The site on this HicA family toxin, from a type II toxin-antitoxin system, poses a problem of mixed chemistry. Its helices present a hydrophobic patch with acidic side chains to one side and arginines to the other, so a binder has to cover the patch while accommodating both kinds of charge. The binder here is an antibody Fv, numbered sequentially along each chain. All structures and binding effects described here are computed, not measured.

Target: MKVKKVKSVKDLLEANGWKYSRTKGDHAIYRKEGAPRSIPIPGKDNDEVAIGTLMSILRQAGLKESDFDKI

Starting design: VH: EVQLVESGAEVKKPGSSVKVSCKASGGSIRRSLITWVRQAPGQGLEWVGGFLPSMGVRNYAQKFQGRVTITADESTSTAYMELTSLTSEDTAVYYCARWDSEDREGLDPWGQGTLVTVSS VL: DIQLTQSPSSLSASVGDRVTITCQASQDIFFNLNWYQQKPGKAPNLLIYDADSLYTGVPSRFRGSGSGTDFTFTISSLQPEDIATYYCQQFYSNPWTFGQGTRLEIK

Backbone model:
């Protein structure tokens, strides 16, 4: 029940087969083989992720908030 | 199927406050981003703010900072929006809407709307 | 804040016509854009999510496309029940914002 940092979101994506591909401006671009779209993650690792942005990233990755609990 | 039912219409005097409720049926609101959107007569949609209980995070639009408080009671599956220091420019229909953090596509469902009229 | 500008603000069309509405974002929002329909006197309903994905139960005549800053919403064959105001909404960053809306009427 805590605000997520950008690093935590990146870790979740990596645990689910997404890999860092490149940086575009302030965005780390993640890709997964077989996925039709890349996922842009704005901000630095220690930044807090705004809730709307987190919801968008989870949606794009086919993940749920509860997937953070599966460490 | 989740439904959102809002409290009834309100008539308020300038300078007073209003608190609108939004009761969810069919499940817990713990992982629901409950969002408030208002619509003045004849106007478009305006985001007020939202609250996600599972993360304890509230976000408000800048124009409402200091005047709005969004809360939730998970035991009754009810969210609330309180807006203070009302003026006639706050006359609007206030909608609650849900964005589920567990694989929902957007704001769905929406409440039926609560008309708040602010007049002398 | 991210501004969304819809075009046109209103239009009239005949049943069976193809209707096109655009939404332009003031900065790159990738595909983080939804489309909603609001019929008179009713709450909005989600039609299109993630720029181009049709929400469950929505008729296939509704379509979305685009990414980045330029997005398009299309009704392939206008039906009488499509009288409504249509809104785009970005969810890329806080605060979430809506376009000003497009009022669609039947000639």
């Amino acid at each position: 029940m805590k605000v997520k940092k950008v690093k935590s979101v990146k870790d979740l994506l990596e645990a689910n087969g997404w890999k860092y591909s490149r940086t575009k401006g302030d965005h780390a671009i993640y890709r997964k083989e077989g996925a039709p779209r890349s996922i842009p993650i704005p901000g630095k690792d220690n930044d807090e992720v705004a809730i709307g942005t987190l919801m968008s990233i989870l949606r794009q990755a086919g993940l749920k908030e509860s997937d953070f609990d599966k460490i | 199927e989740v439904q959102l039912v809002e409290s009834g219409a309100e008539v308020k005097k300038p300078g007073s406050s209003v608190k609108v409720s939004c009761k969810a049926s069919g499940g817990s609101i713990r992982r629901s981003l409950i969002t408030w959107v208002r619509q003045a007569p004849g106007q478009g949609l305006e985001w007020v703010g939202g609250f996600l209980p599972s993360m304890g995070v509230r976000n408000y639009a800048q124009k409402f900072q200091g005047r709005v408080t969004i809360t939730a009671d998970e035991s009754t599956s009810t969210a609330y929006m309180e807006l203070t220091s009302l003026t006639s420019e706050d006359t609007a229909v206030y909608y609650c809407a849900r964005w589920d953090s567990e694989d929902r596509e957007g704001l769905d469902p929406w409440g039926q709307g609560t008309l708040v009229t602010v007049s002398s | 804040d991210i501004q969304l500008t819809q075009s046109p603000s209103s239009l009239s069309a005949s049943v069976g016509d193809r209707v096109t509405i655009t939404c332009q974002a003031s900065q790159d929002i990738f595909f983080n854009l939804n489309w909603y329909q609001q019929k008179p006197g009713k709450a909005p309903n989600l039609l299109i999510y993630d720029a181009d994905s049709l929400y469950t139960g929505v008729p296939s005549r509704f379509r979305g496309s685009g990414s980045g800053t330029d997005f398009t919403f299309t009704i392939s064959s206008l039906q009488p029940e499509d009288i409504a105001t249509y809104y785009c909404q970005q969810f890329y960053s806080n605060p979430w914002t809506f376009g000003q809306g497009t009022r669609l009427e039947i000639k």

## Design 1: VH R31Y

The predicted binding outcome for VH R31Y, compared with the starting design, is a large loss. In CDR-H1, R31 forms salt bridges with target E65 and D69 and rests against target S66. With tyrosine there, no reliable bound pose emerges. A neutral ring cannot pair with carboxylates as arginine does, which probably accounts for the loss. The starting design remains the best design so far.

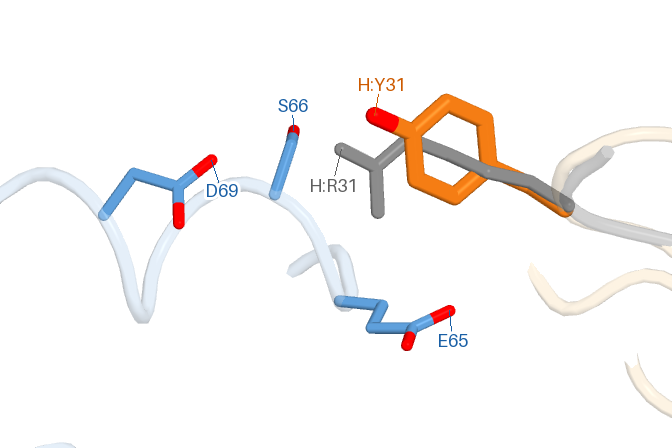
VH R31Y beside target E65, S66 and D69, with the old side chain gray, the new one orange and target residues blue. Dashes in these pictures mark polar contacts in a single prediction; the text counts only contacts that most of the models share.

## Design 2: VH R31N

The predicted effect of VH R31N on affinity is strongly detrimental. Again the complex has no dependable pose, and the mutation is dropped. Asparagine can donate hydrogen bonds, but it is short and uncharged. Polarity alone seems a poor substitute for arginine's reach and charge next to target E65 and D69.

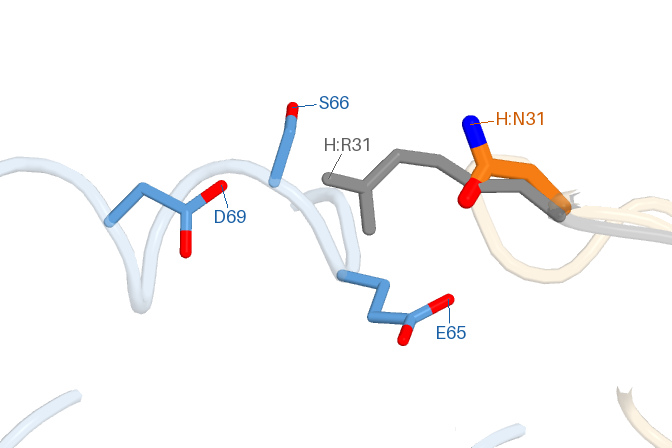
VH R31N, laid onto the earlier design's pose, with target E65, S66 and D69.

## Design 3: VH R31K, VL F30I/S93D

With VH R31K and VL F30I/S93D, predicted binding goes sharply down. Beforehand, VL F30 lies against target P40 and VL S93 only grazes target T53; afterwards, the antibody cannot be placed with confidence. Lysine keeps the charge at VH 31 but lacks arginine's broad hydrogen-bonding head. That may matter, although the VL mutations could also be responsible. None is kept.

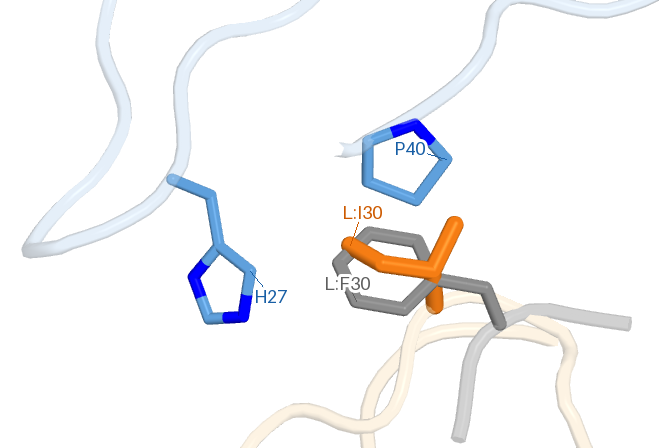
VL F30I with target H27 and P40.

## Design 4: VH R31N/P53Q, VL F91N

For engagement of the target, the expected outcome of VH R31N/P53Q with VL F91N is a large loss. VH P53 originally just brushes target M1, while VL F91 sits against target S56. The variant has no trustworthy pose and is discarded. Since VH R31N does as much by itself, we learn little about the other mutations.

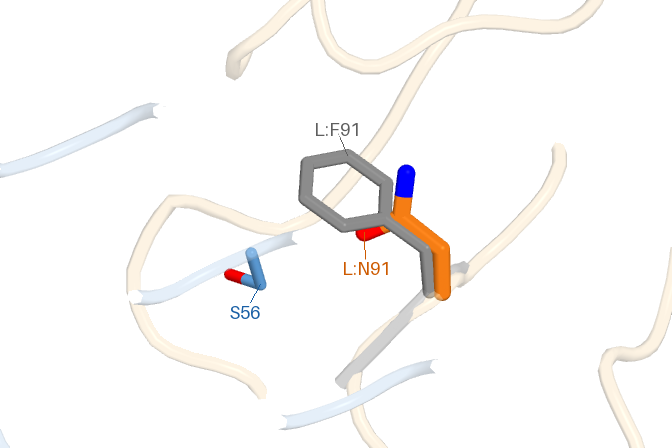
VL F91N, laid onto the earlier design's pose, with target S56.

## Design 5: VH R104G, VL Y49W

Once VH R104G and VL Y49W are in the sequence, predicted affinity is higher. Both positions lie near target R59. VH 104, in CDR-H3, makes only glancing contact as either arginine or glycine, and the framework position VL 49 lies against R59 with either ring.

The contacts therefore do not explain the gain. Glycine may relieve repulsion between arginines, and tryptophan may offer a wider aromatic face to the target's cation, but neither is tested alone. Both are carried forward in the new best design so far.

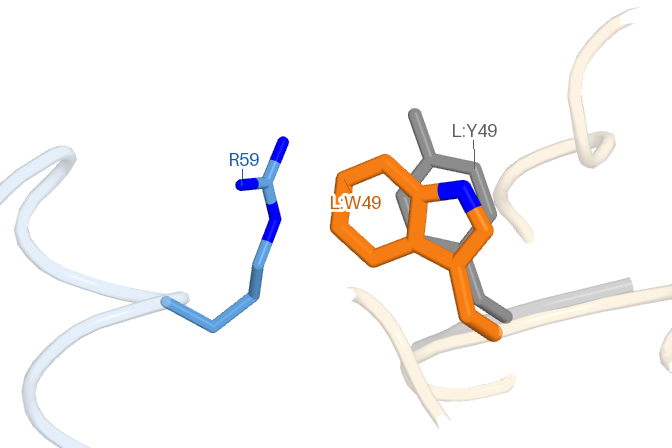
VL Y49W with target R59.

## Design 6: VL F91H

The VL F91H variant is predicted to gain affinity. Phenylalanine at this CDR-L3 position simply leans on target S56, whereas histidine hydrogen-bonds to it through both side chain and backbone. VL N32 gives up its own bond to S56, and VH M55 gains contact with target I51. A ring that can hydrogen-bond plausibly suits a serine neighbor better than a nonpolar one. This becomes the best design so far.

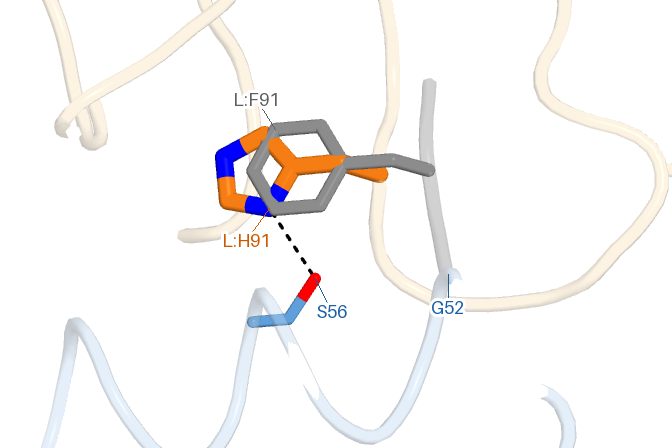
VL F91H with target G52 and S56.

## Design 7: VL F30I/Y92R

The computed binding outcome for VL F30I/Y92R, against the best design so far, is a wash. VL 30 trades target I29 for H27 while staying on P40. VL 92 loses tyrosine's hydrogen bond and contact with target H27 and meets P42 instead, keeping its backbone bond to T53. Around target I51, VH V57 gains contact as VH L52 and N59 lose it. These exchanges appear to cancel, and the pair is not adopted here.

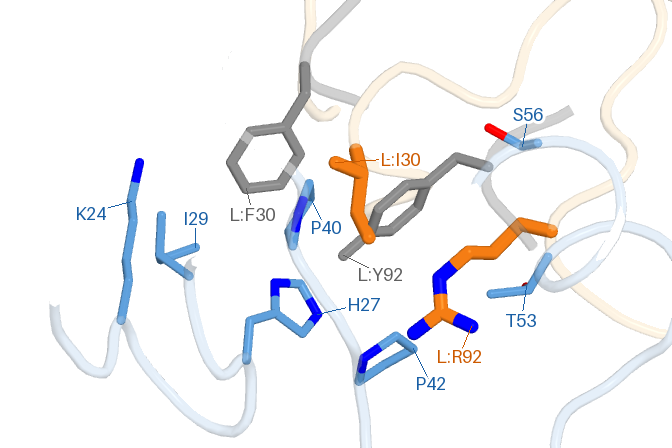
VL F30I/Y92R with target residues including H27, I29, P40, P42 and T53.

## Design 8: VH R31H/P53E/E102N

The modelled effect of VH R31H/P53E/E102N on affinity is severely detrimental. VH H31 manages a hydrogen bond to target E65 in place of the salt bridges, and VH E53 finds no stable partner. In CDR-H3, E102 had hydrogen-bonded to the backbone of target E65 and S66 and to the S66 side chain; asparagine retains only contact with target K64. VH S101 also loses its backbone pairing with E65. The polar network on this helix seems to unravel, though no single mutation can be blamed, and all are dropped.

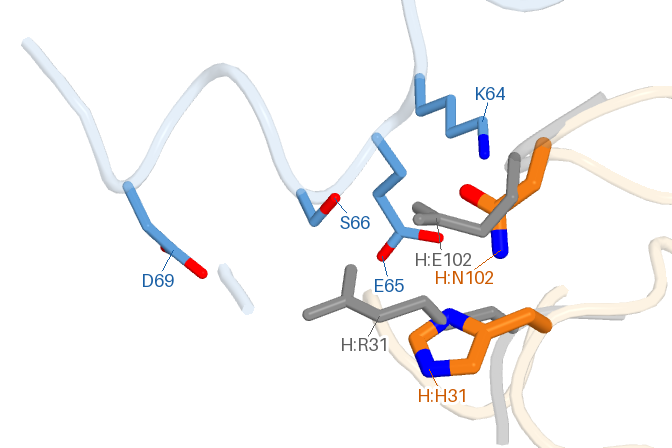
VH R31H and E102N with target K64, E65, S66 and D69.

## Design 9: VH S101D

With VH S101D, predicted binding falls steeply. Serine touches target M55 and holds target E65 through both a backbone pairing and a side-chain hydrogen bond. Aspartate still bonds to the E65 backbone and touches target K64, but loses the serine's arrangement and the M55 contact. VH R31 also loses target D69, and VH L52 and M55 leave target I51.

A carboxylate cannot donate a hydrogen bond as a hydroxyl does, and it probably repels E65. A salt bridge gained between VL D50 and target R59 does not compensate, so serine stays.

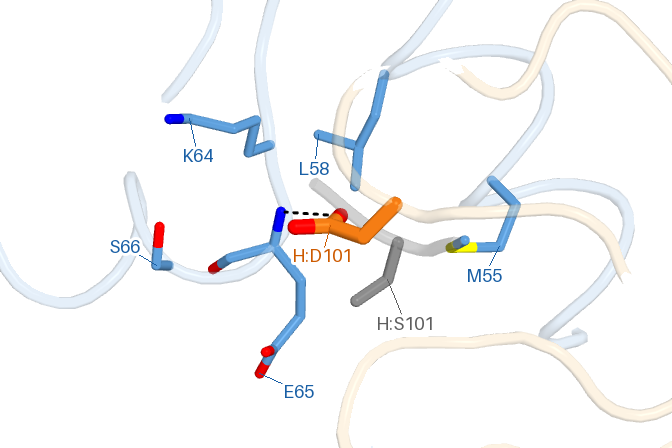
VH S101D with target M55, L58, K64, E65 and S66.

## Design 10: VL F30I/Y92R/P95A

The predicted outcome of VL F30I/Y92R/P95A for engagement of the target is an improvement. VL I30 now lies against target H27 and P42. VL R92 gives up tyrosine's hold on H27, touches P42, and adds a side-chain hydrogen bond to target T53 alongside the backbone one. VL F31 gains target P40 and Q60, while VL D28 loses its salt bridge to target K24.

Only VL P95A separates this from design 7, so it tips the balance in this background, although neither proline nor alanine has a steady target contact. Removing proline may let CDR-L3 settle differently. All three mutations enter the best design so far.

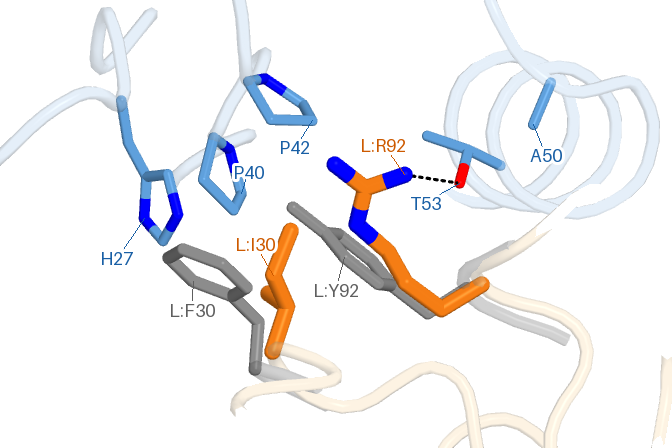
VL F30I/Y92R, with the old binder laid onto the new pose, near target H27, P40, P42, A50 and T53.

## Design 11: VH V57P/E105R, VL R92Q

Once VH V57P/E105R and VL R92Q are in place, expected affinity is much lower. Proline loses valine's contact with target I51. VH E105R replaces a salt bridge to target R59 with a meeting of positive charges, and VL Q92 keeps only the backbone bond to target T53. Even the untouched VH R31 loses its salt bridges. Any of the mutations could contribute, and none is retained.

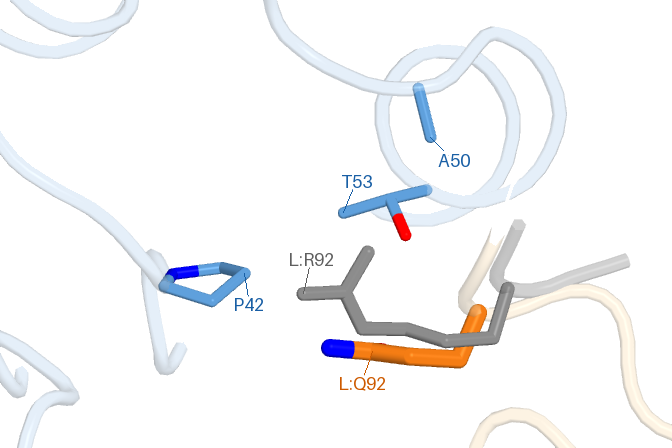
VL R92Q with target P42, A50 and T53.

## Design 12: VH D100N

The VH D100N variant is predicted to lose a great deal of affinity. D100 hardly reaches target M55, yet this conservative mutation leaves no credible pose. Direct contacts cannot explain that. The aspartate may help hold CDR-H3 in shape for its neighbors VH S101 and E102, and it stays.

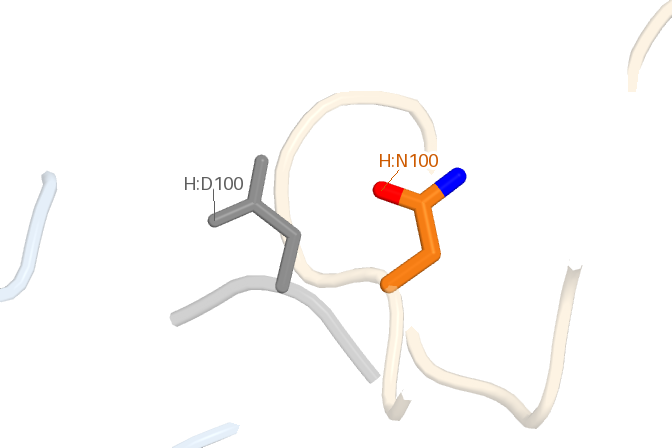
VH D100N, laid onto the earlier design's pose, with no target residue close enough to draw.

## Design 13: VH L52I/S54E, VL I30Q

The predicted binding outcome for VH L52I/S54E with VL I30Q is a heavy loss. In the best design so far, VH L52 meets target I51, VH S54 hydrogen-bonds to target E65, and VL I30 covers target H27 and P42. The variant's pose is too uncertain to give new contacts. Glutamate beside E65 is a natural suspect, but its effect is not isolated. The set is discarded.

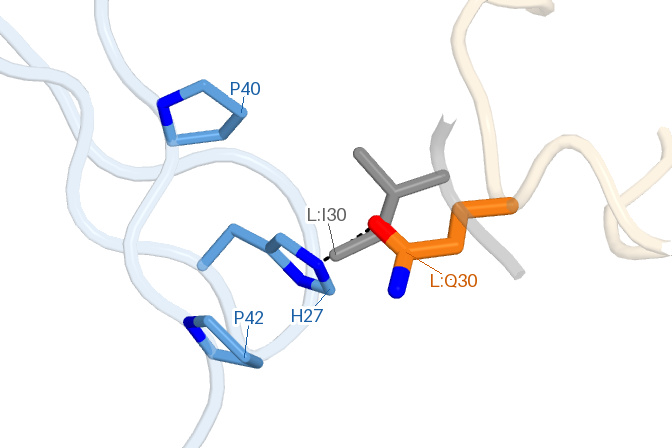
VL I30Q with target H27, P40 and P42.

## Design 14: VH R31G, VL N32V/W96F

The computed effect of VH R31G with VL N32V/W96F on affinity is detrimental. Glycine leaves target E65 and D69 without their arginine partner. Valine cannot keep the hydrogen bonds from VL N32 to target T53 and S56, while VL F96 covers target G52 as tryptophan did. The lost polar contacts are the likely cause, though it is unclear why this loss is milder than with the other VH 31 replacements. None is carried forward.

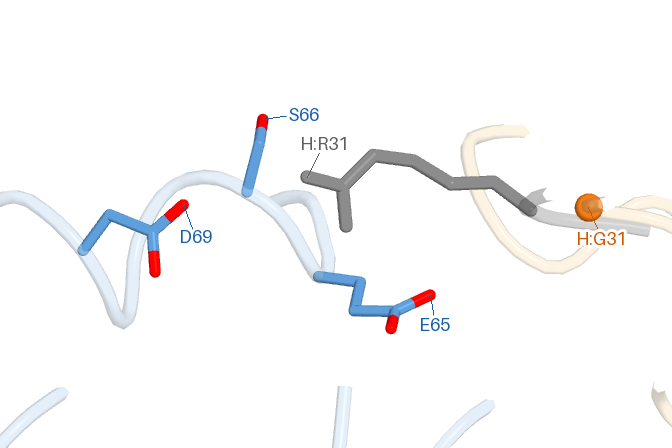
VH R31G with target E65, S66 and D69.

## Design 15: VH E105L

With VH E105L, predicted binding stays about where it is. Leucine gives up the salt bridge to target R59 but still lies against it, and the backbones of VH S101, E102 and G104 pick up hydrogen bonds to that arginine. These may offset the lost charge pair. With no clear gain, glutamate is kept.

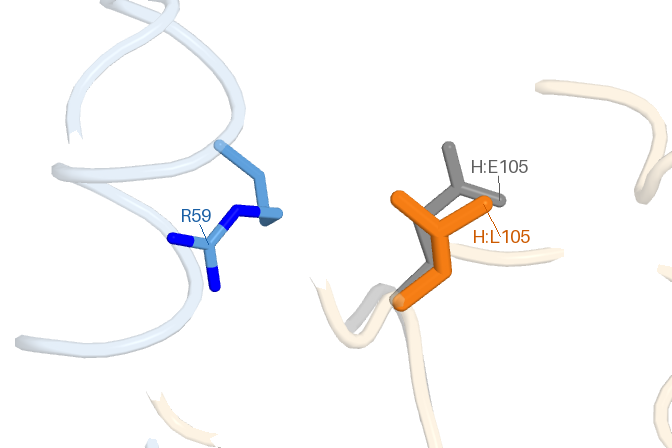
VH E105L with target R59.

## Design 16: VL I30V

The modelled outcome of VL I30V for engagement of the target is essentially no change. The shorter valine only skims target H27 and P40, where isoleucine rested on H27 and P42. VL N32 and R92 lose side-chain hydrogen bonds to target T53, while VL F31 and D50 gain contacts with target R37. This edge of the interface seems able to rearrange at little cost. Isoleucine stays.

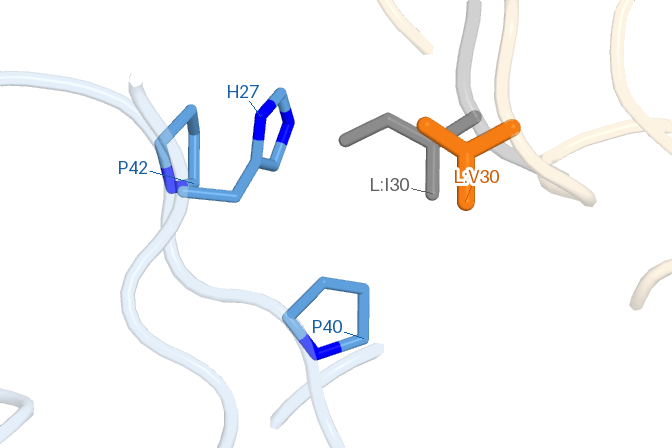
VL I30V with target H27, P40 and P42.

## Design 17: VH S54R/E102S

Once VH S54R/E102S is in the sequence, predicted affinity is lower. VH R54 replaces serine's hydrogen bond with salt bridges to target E65 and D69, but VH R31 loses those same partners. VH S102 drops the glutamate's hydrogen bonds and stays only loosely near target L63 and K64. The new arginine appears to displace an existing interaction while the serine gives others away, and neither is kept.

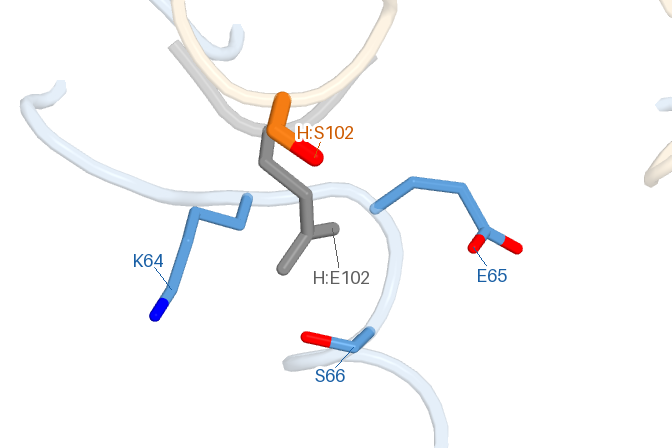
VH E102S with target K64, E65 and S66.

## What this target wants

The best design overall is design 10, carrying VH R104G and VL F30I/Y49W/F91H/Y92R/P95A. It is predicted to bind far better than the start, with a confidently modelled interface.

Final design: VH: EVQLVESGAEVKKPGSSVKVSCKASGGSIRRSLITWVRQAPGQGLEWVGGFLPSMGVRNYAQKFQGRVTITADESTSTAYMELTSLTSEDTAVYYCARWDSEDGEGLDPWGQGTLVTVSS VL: DIQLTQSPSSLSASVGDRVTITCQASQDIIFNLNWYQQKPGKAPNLLIWDADSLYTGVPSRFRGSGSGTDFTFTISSLQPEDIATYYCQQHRSNAWTFGQGTRLEIK

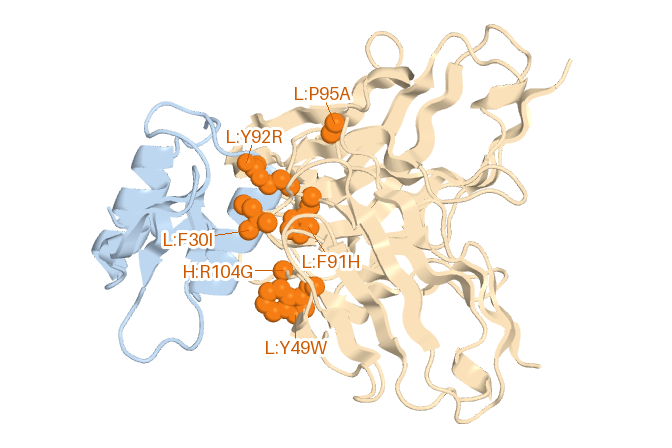
The whole final complex, with the target pale blue, the binder pale orange and side chains that differ from the start as orange spheres.

At target E65, S66 and D69, the predictions favor arginine at VH 31, serines at VH 54 and 101, and glutamate at VH 102, with aspartate at VH 100 beside them. Target I51 and M55 stay covered by hydrophobic side chains, from VH L33, L52, M55, V57 and W99. Around target G52, T53 and S56, the predictions favor hydrogen-bonding groups: VL N32, H91 and R92, the last paired with alanine at VL 95.

Target R59 is well served by tryptophan at VL 49 together with glycine at VH 104, and accepts glutamate or leucine at VH 105. VL 30 tolerates isoleucine or valine. The predictions argue against replacing VH R31, neutralizing VH D100 or putting an acid at VH 101. More tentatively, because these mutations come in combinations, they also discourage an acid at VH 54, a positive charge at VH 105, and a second arginine competing for target E65 and D69.